# Mutating a nanobody against a DUF7344 protein

The target was a DUF7344 domain-containing protein from Halobacteriales, possibly a single domain of it.

Target sequence: MVDRLFEAMSNTQRRRVLVALLERDSREDVPIPEAVHTGEKTLTGLRREMHHSHLPKLEAMGYVRWDQDSQTVTRGPQFEEIAPLLQLLLTNEDALPDEFP

Starting nanobody, numbered sequentially rather than by an antibody scheme: QVQLVESGGGLVQPGGSLRLSCAASGSPVSSPNMGWYRQAPGEQRESVASMISPRYINYADSVKGRFTISRDNAKNTVALQMNSLKPEDTAVYYCHARLYSRGGSDDYWGQGTQVTVSS

Folding the sequences together gives this model.
Amino acid sequence: MVDRLFEAMSNTQRRRVLVALLERDSREDVPIPEAVHTGEKTLTGLRREMHHSHLPKLEAMGYVRWDQDSQTVTRGPQFEEIAPLLQLLLTNEDALPDEFP
Amino acid sequence: QVQLVESGGGLVQPGGSLRLSCAASGSPVSSPNMGWYRQAPGEQRESVASMISPRYINYADSVKGRFTISRDNAKNTVALQMNSLKPEDTAVYYCHARLYSRGGSDDYWGQGTQVTVSS
């Protein structure tokens, strides 16, 4: 369990997806990649990364439910497992590198 | 246990302003994710604004630019400044807090305060 938490957290794009889910209502669909696009990558490139790597991994861990038809995610059945860690990090950001999440 | 007490609702004309306040008591292990929801008659309760910390704030699209959530840690309160109010904003407004712990999460709700926007 702990190793799974840190594996999910080990990539910037996955952290941004998880934070986007945490800060929104639990019932809200989050459009990916649009909701986490910072402009450093093209939307097309980011969508490819999300589709082939990050969303499958987060879904397999149970942290997201991914609707490929609508290109959205919602909180997965195991999201409450990682939510306390995310909350702790976001409320203590002064101790983290500036690029966090 | 966290207890939430809301105040500041009322009747206001379109274009007017109101400030809702929510006093939180209890001592959570971590800072809660706090926010405001609203429910109009015959509708589902919807999120209006939420704050994890001053840097992580989310607003419903319908209220962006008009509503501002803030927290005063010294007074242990969360507030919703509502400007440029419209009849569509008429609803019961609920303070909400979600606390995370090793056992999962707990949600806490205030009793609600009525906001009515009409001429």

All structures and outcomes here were computed, and none was measured in an assay.

## Round 1: N33→Y + S50→E + R55→K

In the binder's CDR1, N33 grazed target L22 and Q87. In CDR2, S50 hydrogen-bonded to the backbone of target E23, and R55 formed a salt bridge with target E93.

Carrying these mutations, the nanobody was predicted to bind more weakly than the parent sequence, here the starting design. It could not be placed reliably on the target. A glutamate beside target E23 may have been repelled, but the three effects could not be separated.

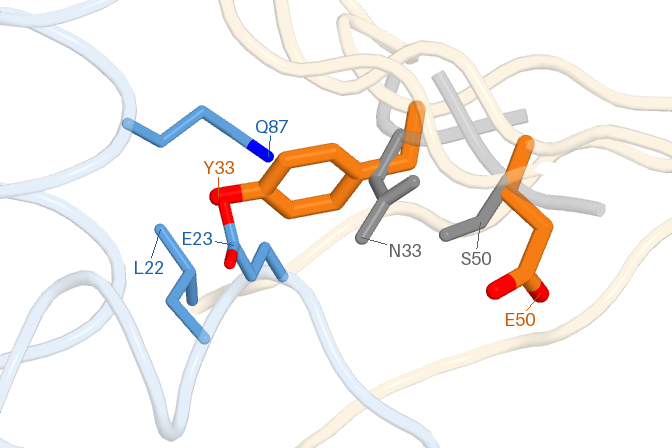
N33→Y + S50→E near target L22, E23 and Q87, with old side chains gray, new ones orange and target residues blue. Each close-up shows one of several predicted models, with close polar atoms joined by dashes; the text counts only contacts that most of the models share.

## Round 2: S101→Y + S105→E

Both serines lay in the binder's CDR3, where S101 brushed target P84 and S105 hydrogen-bonded to target E80.

For predicted binding, the pair was detrimental, and no dependable complex emerged. Replacing a hydrogen-bond donor with a carboxylate next to target E80 plausibly turned attraction into repulsion, although the bulky tyrosine could also have interfered.

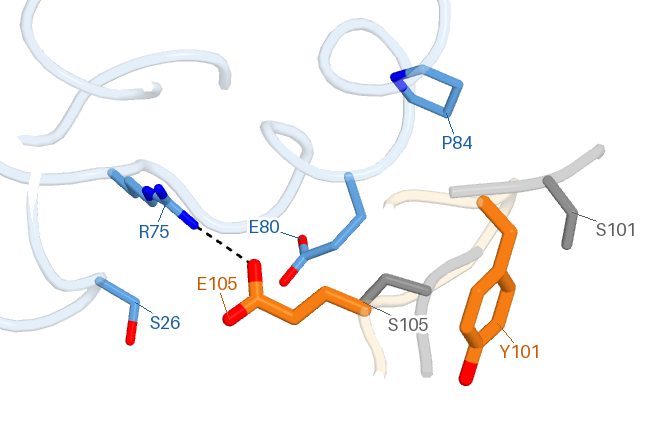
S101→Y + S105→E with target S26, R75, E80 and P84.

## Round 3: S31→L + S53→D + S105→E

Binder S31, in CDR1, rested against target T91 and bonded through its backbone to Q87. S53, in CDR2, lay at the edge of target L90, and S105 bonded to target E80.

The computed effect on binding was unfavorable, with the binder's position left uncertain. Two new negative charges faced an already acidic surface, a possible cause that this combination could not establish.

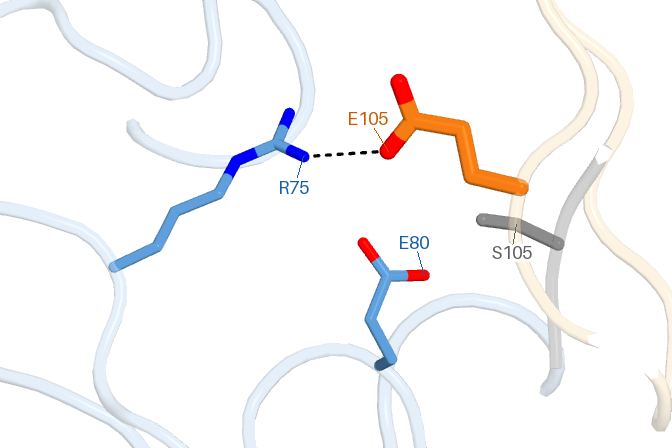
S105→E with target R75 and E80.

## Round 4: I52→S + R98→D

Binder I52, in CDR2, sat against target L22, E23 and L90. R98, in CDR3, formed a salt bridge with target E80 but also lay near the like charge of target R75.

With these mutations, the nanobody was expected to be a weaker binder than the parent sequence. No trustworthy arrangement was found. Serine offered little nonpolar surface to the target's leucines, and aspartate could not pair with E80, so either might have been responsible.

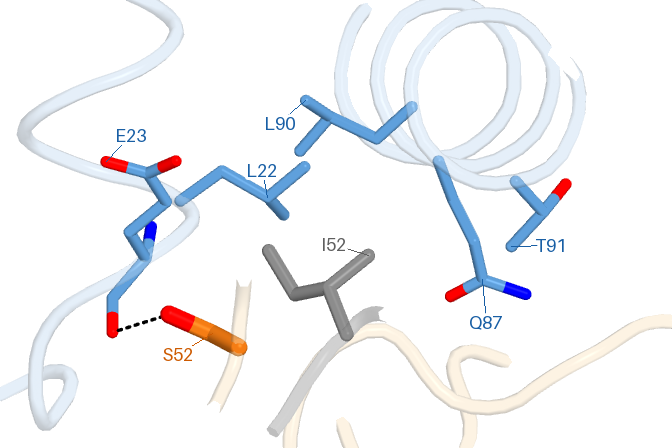
I52→S with target L22, E23, Q87, L90 and T91.

## Round 5: I52→F + S105→R

The mutations replaced binder I52, against target L22, E23 and L90, and binder S105, the hydrogen-bond partner of target E80.

In the prediction, they were detrimental to binding and left the docking unresolved. Phenylalanine kept the hydrophobic character but may have been the wrong shape. Arginine could in principle pair with target E80, yet might also have been repelled by the nearby R75.

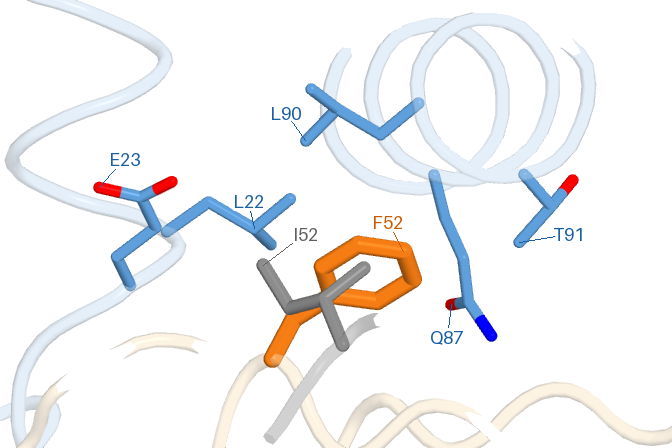
I52→F with target L22, E23, Q87, L90 and T91.

## Round 6: R98→Y + Y100→M

In the binder's CDR3, R98 paired with target E80 near R75, while Y100 nestled against target L22, A83, P84 and Q87.

The modelled effect was unfavorable, again without a credible binding geometry. Removing both a salt bridge and a broad aromatic contact probably left CDR3 with little hold on the target.

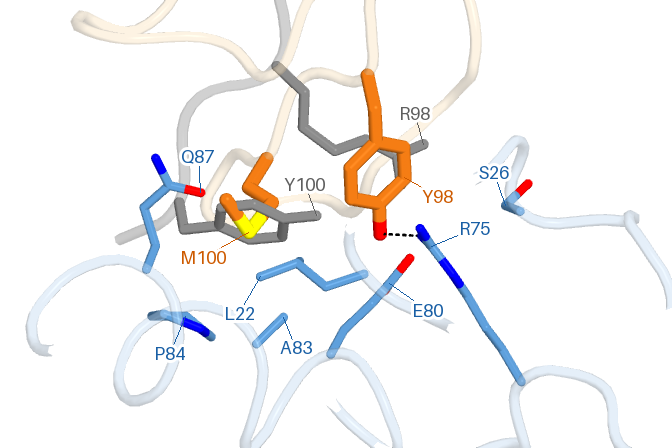
R98→Y + Y100→M with target L22, R75, E80, A83, P84 and Q87.

## Round 7: Y56→F + S101→T

Binder Y56, in CDR2, lay against target V19, L90 and E93 and hydrogen-bonded to E93. S101 made only a glancing contact with target P84.

Carrying this pair, the nanobody was predicted to bind more strongly, and it became the parent sequence. F56 lost the hydrogen bond but kept the packing and reached target P101, while binder T101 stayed peripheral.

Binder S53 now bonded to target E93 and the L90 backbone, and the backbone of binder R55 bonded to E93. Removing the tyrosine hydroxyl may have freed E93 for these partners. Binder R98 and S105 lost their bonds to target E80, and framework S47 lost its contact with target D25.

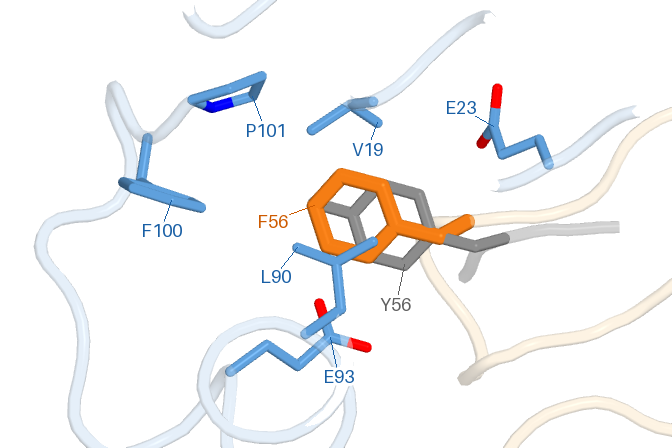
Y56→F with target V19, L90, E93, F100 and P101.

## Round 8: F56→Y

This mutation restored the hydroxyl on binder F56, which contacted target V19, L90, E93 and P101, and left binder T101 in place.

For computed binding, it was detrimental. Y56 regained its bond to target E93 but lost P101, and the new bonds from binder S53 and the R55 backbone disappeared. In this background, then, phenylalanine was preferred, probably because the hydroxyl competed with the rest of CDR2 for target E93.

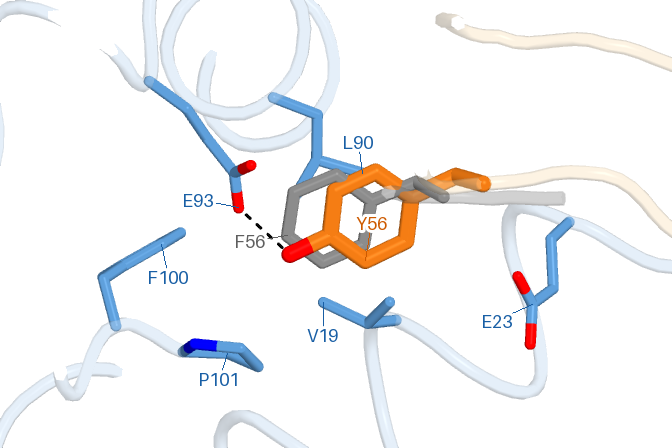
F56→Y with target V19, L90, E93, F100 and P101.

## Round 9: S53→Y

Binder S53 fitted against target E93 and hydrogen-bonded to both that residue and the L90 backbone.

The predicted effect was strongly unfavorable, and the binder had no well-defined placement. Tyrosine also carries a hydroxyl, but at the far end of a large ring. The site apparently needed a small side chain with its donor close to the backbone.

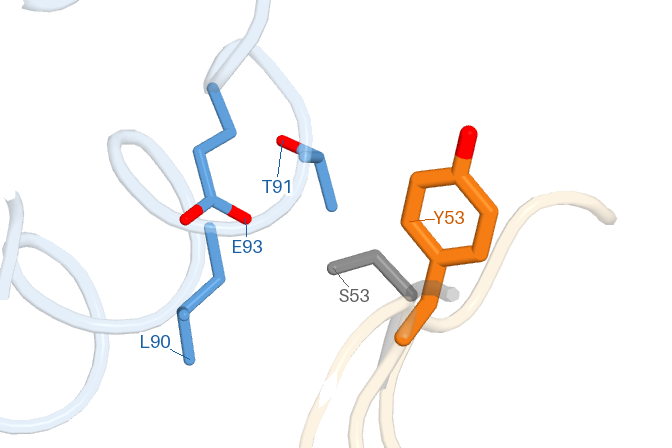
S53→Y with target L90, T91 and E93.

## Round 10: S31→N + S105→Q

In the parent sequence, binder S31 had no persistent target contact, and S105 only skimmed target E80.

With both amides, the nanobody was expected to bind more weakly. N31 bonded through its backbone to target Q87, and Q105 lightly touched target R75 and E80. Neither side chain gained a firm partner, but the contacts did not explain the decline.

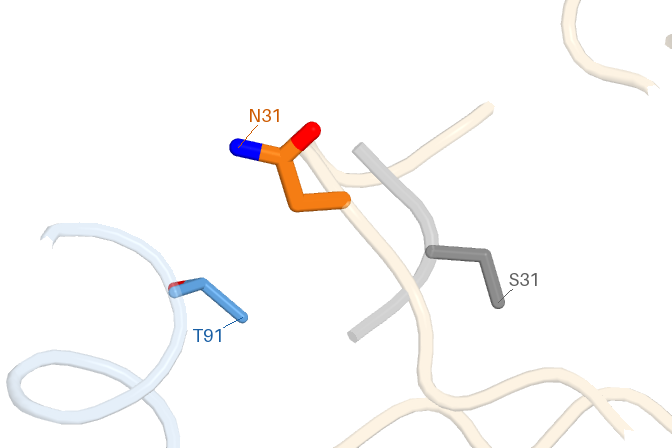
S31→N near target T91, with the old binder laid onto the new pose.

## Round 11: S53→E + P54→N

Binder S53 bonded to target E93 and the L90 backbone, and its CDR2 neighbor P54 just reached E93.

For modelled binding, the pair was severely detrimental and gave no convincing complex. Glutamate probably removed a small donor while setting a negative charge against target E93. Losing the proline may also have loosened the loop.

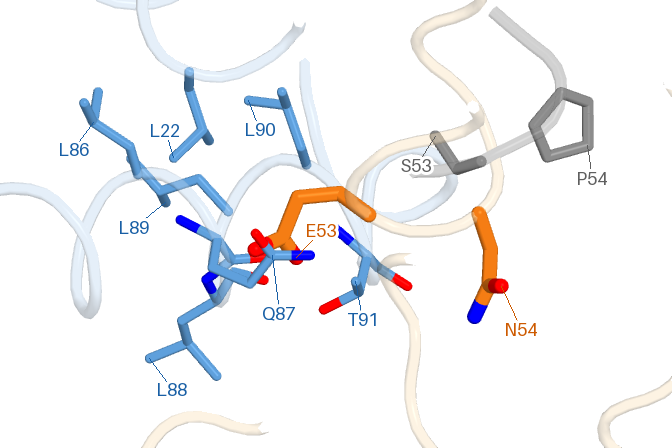
S53→E + P54→N near target Q87, L90 and T91, with the variant laid onto the earlier design's pose.

## Round 12: P32→I + N33→L + F56→Y

In the binder's CDR1, P32 grazed target Q87, and N33 grazed L22 and Q87. Binder F56 contacted target V19, L90, E93 and P101.

The computed effect on binding was favorable, and this variant became the parent sequence. I32 only brushed target T91, and L33 target L22 and E23. Y56 lay against target V19, L90 and P101, and now bonded to the backbone of target F100 instead of E93.

Binder I52 shifted from target L22 and E23 toward Q87 and T91, N58 gained a bond to target R24, and S53 lost its bond to the target L90 backbone. Since F56→Y alone had been unfavorable, the CDR1 mutations probably adjusted the fit so that the hydroxyl found a different partner.

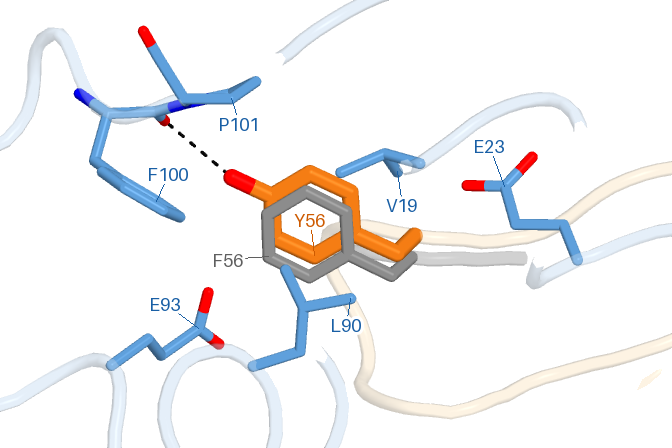
F56→Y with target V19, L90, E93, F100 and P101.

## Round 13: S30→D + S31→T + S105→N

All three binder serines were marginal contacts: S30 with target T91, S31 with Q87 and T91, and S105 with E80.

Carrying these mutations, the nanobody was predicted to be a far weaker binder, and its location on the target was uncertain. Such light contacts did not account for so large a loss. Altered loop shape or the added negative charge might have contributed.

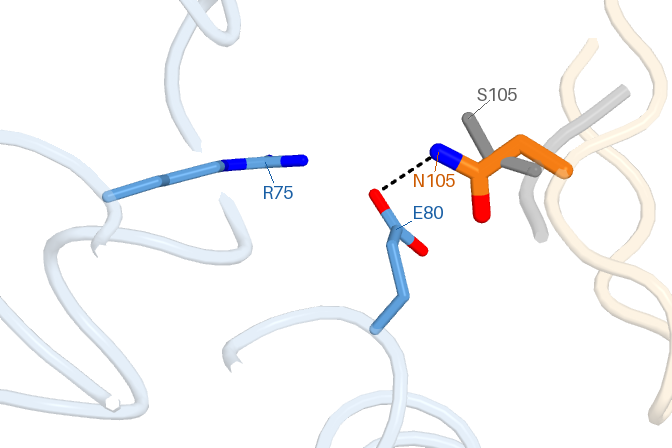
S105→N with target R75 and E80.

## Round 14: L99→N

Binder L99, in CDR3, made only slight contact with target Q87.

For predicted binding, the mutation was highly beneficial, and it was carried into the parent sequence. N99 hydrogen-bonded to target Q87, while binder I52 lost its contact with that residue. An amide can both donate and accept hydrogen bonds, so it likely satisfied the glutamine in a way that leucine could not.

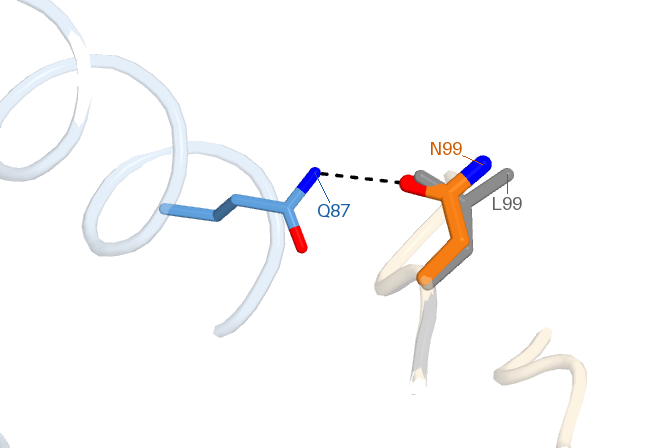
L99→N with target Q87.

## Round 15: I32→S

Binder I32 lay at the fringe of target Q87 and T91.

The modelled effect was strongly unfavorable. S32 kept the same faint contacts, and binder S31 even gained a backbone bond to target Q87, so the interface did not explain the result. Isoleucine may instead have supported the shape of CDR1 from within the nanobody.

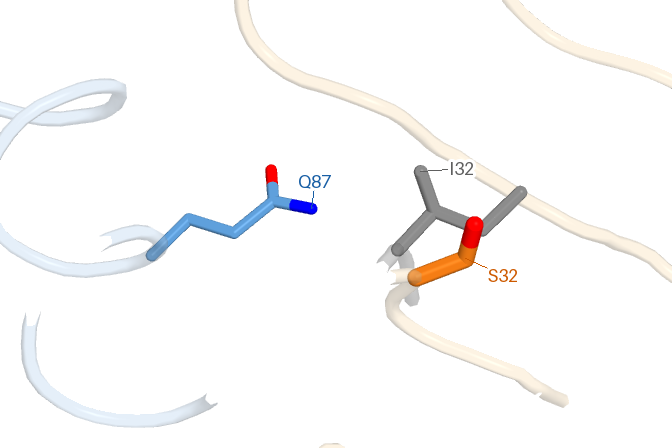
I32→S with target Q87.

## Round 16: S30→A + I52→V + G104→L

Binder S30 skimmed target T91, I52 packed against target L90 and T91, and G104, in CDR3, just reached target E80.

With these mutations, the nanobody was expected to bind far more weakly. A30 remained marginal, V52 kept only target L90, and L104 made no lasting contact. Binder Y100 lost its packing against target Q87 and its bond to the L22 backbone. New contacts from binder L33 to target L22 and Q87, and from the S31 backbone to Q87, did not compensate. The shorter valine, or the loss of a flexible glycine, may have disturbed the fit.

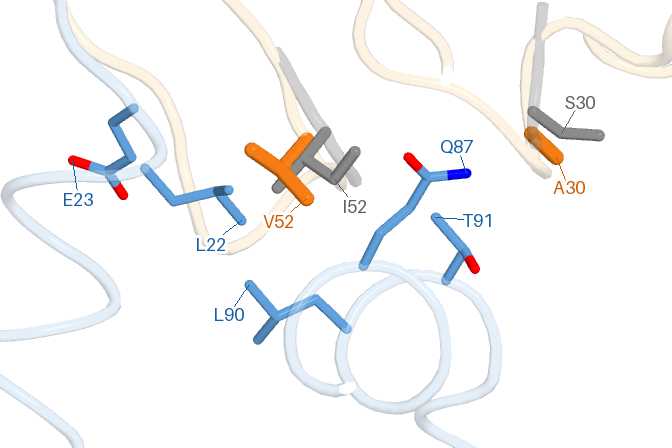
S30→A + I52→V with target L22, Q87, L90 and T91.

## Round 17: S50→R + Y56→D

Binder S50 bonded to the target E23 backbone. Y56 covered target V19, L90 and P101 and bonded to the backbone of target F100.

For computed binding, the pair was detrimental. R50 kept the backbone bond and reached target R24 and D25, but approached the positive R75. D56 lost the ring's contacts and sat near the negative target E23 and E93.

Binder N58 lost its bond to target R24, and Y100 its bond to the target L22 backbone. Lost packing and like-charge repulsion probably outweighed the gains, which linked binder R98 and Y100 to target E80 and the S31 backbone to target Q87.

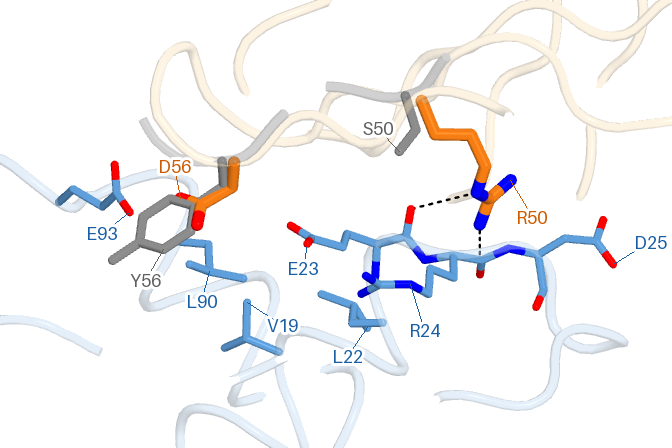
S50→R + Y56→D with target V19, E23, R24, D25, L90 and E93.

## What the predictions favored

The best design came from round 14 and differed from the start by P32→I + N33→L + L99→N + S101→T. It was predicted to bind far better than the starting nanobody, with a confidently modelled interface.

Final sequence: QVQLVESGGGLVQPGGSLRLSCAASGSPVSSILMGWYRQAPGEQRESVASMISPRYINYADSVKGRFTISRDNAKNTVALQMNSLKPEDTAVYYCHARNYTRGGSDDYWGQGTQVTVSS

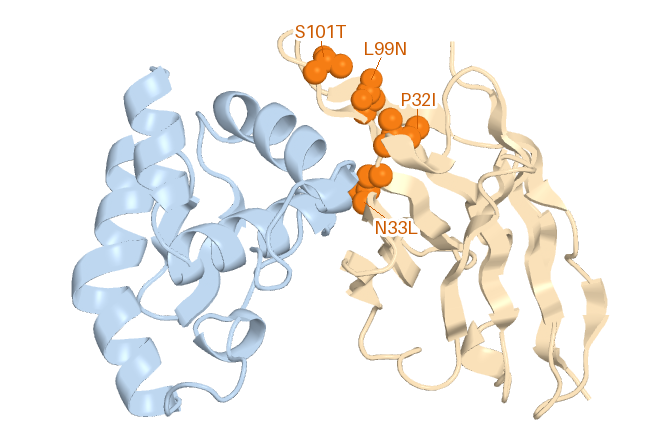
The final complex, with the target pale blue, the binder pale orange and side chains that differ from the start as orange spheres.

In CDR2, the predictions favored isoleucine at 52 against target L90 and T91, and an aromatic ring at 56 over target V19, L90 and P101. The choice between tyrosine and phenylalanine depended on the CDR1 background. Target E93 was served by a small donor at binder 53 and an arginine at 55, which also bonded to the backbones of target D98 and F100.

In CDR3, the clearest gain came from asparagine at 99, bonding to target Q87. Binder Y100 packed against target L22, A83 and Q87 and bonded to L22, R75 and Q87, while S105 bonded to target E80. Further hydrogen bonds tied binder Y37, R45, S50 and N58 to the target loop region from E23 to R27.

The predictions argued most directly against tyrosine at binder 53 and serine in place of I32, despite that isoleucine's light contact. On the weaker evidence of combined mutations, they also disfavored replacing I52 or S105, removing the rings at 56 or 100, and placing acidic side chains near target E23, E80 or E93.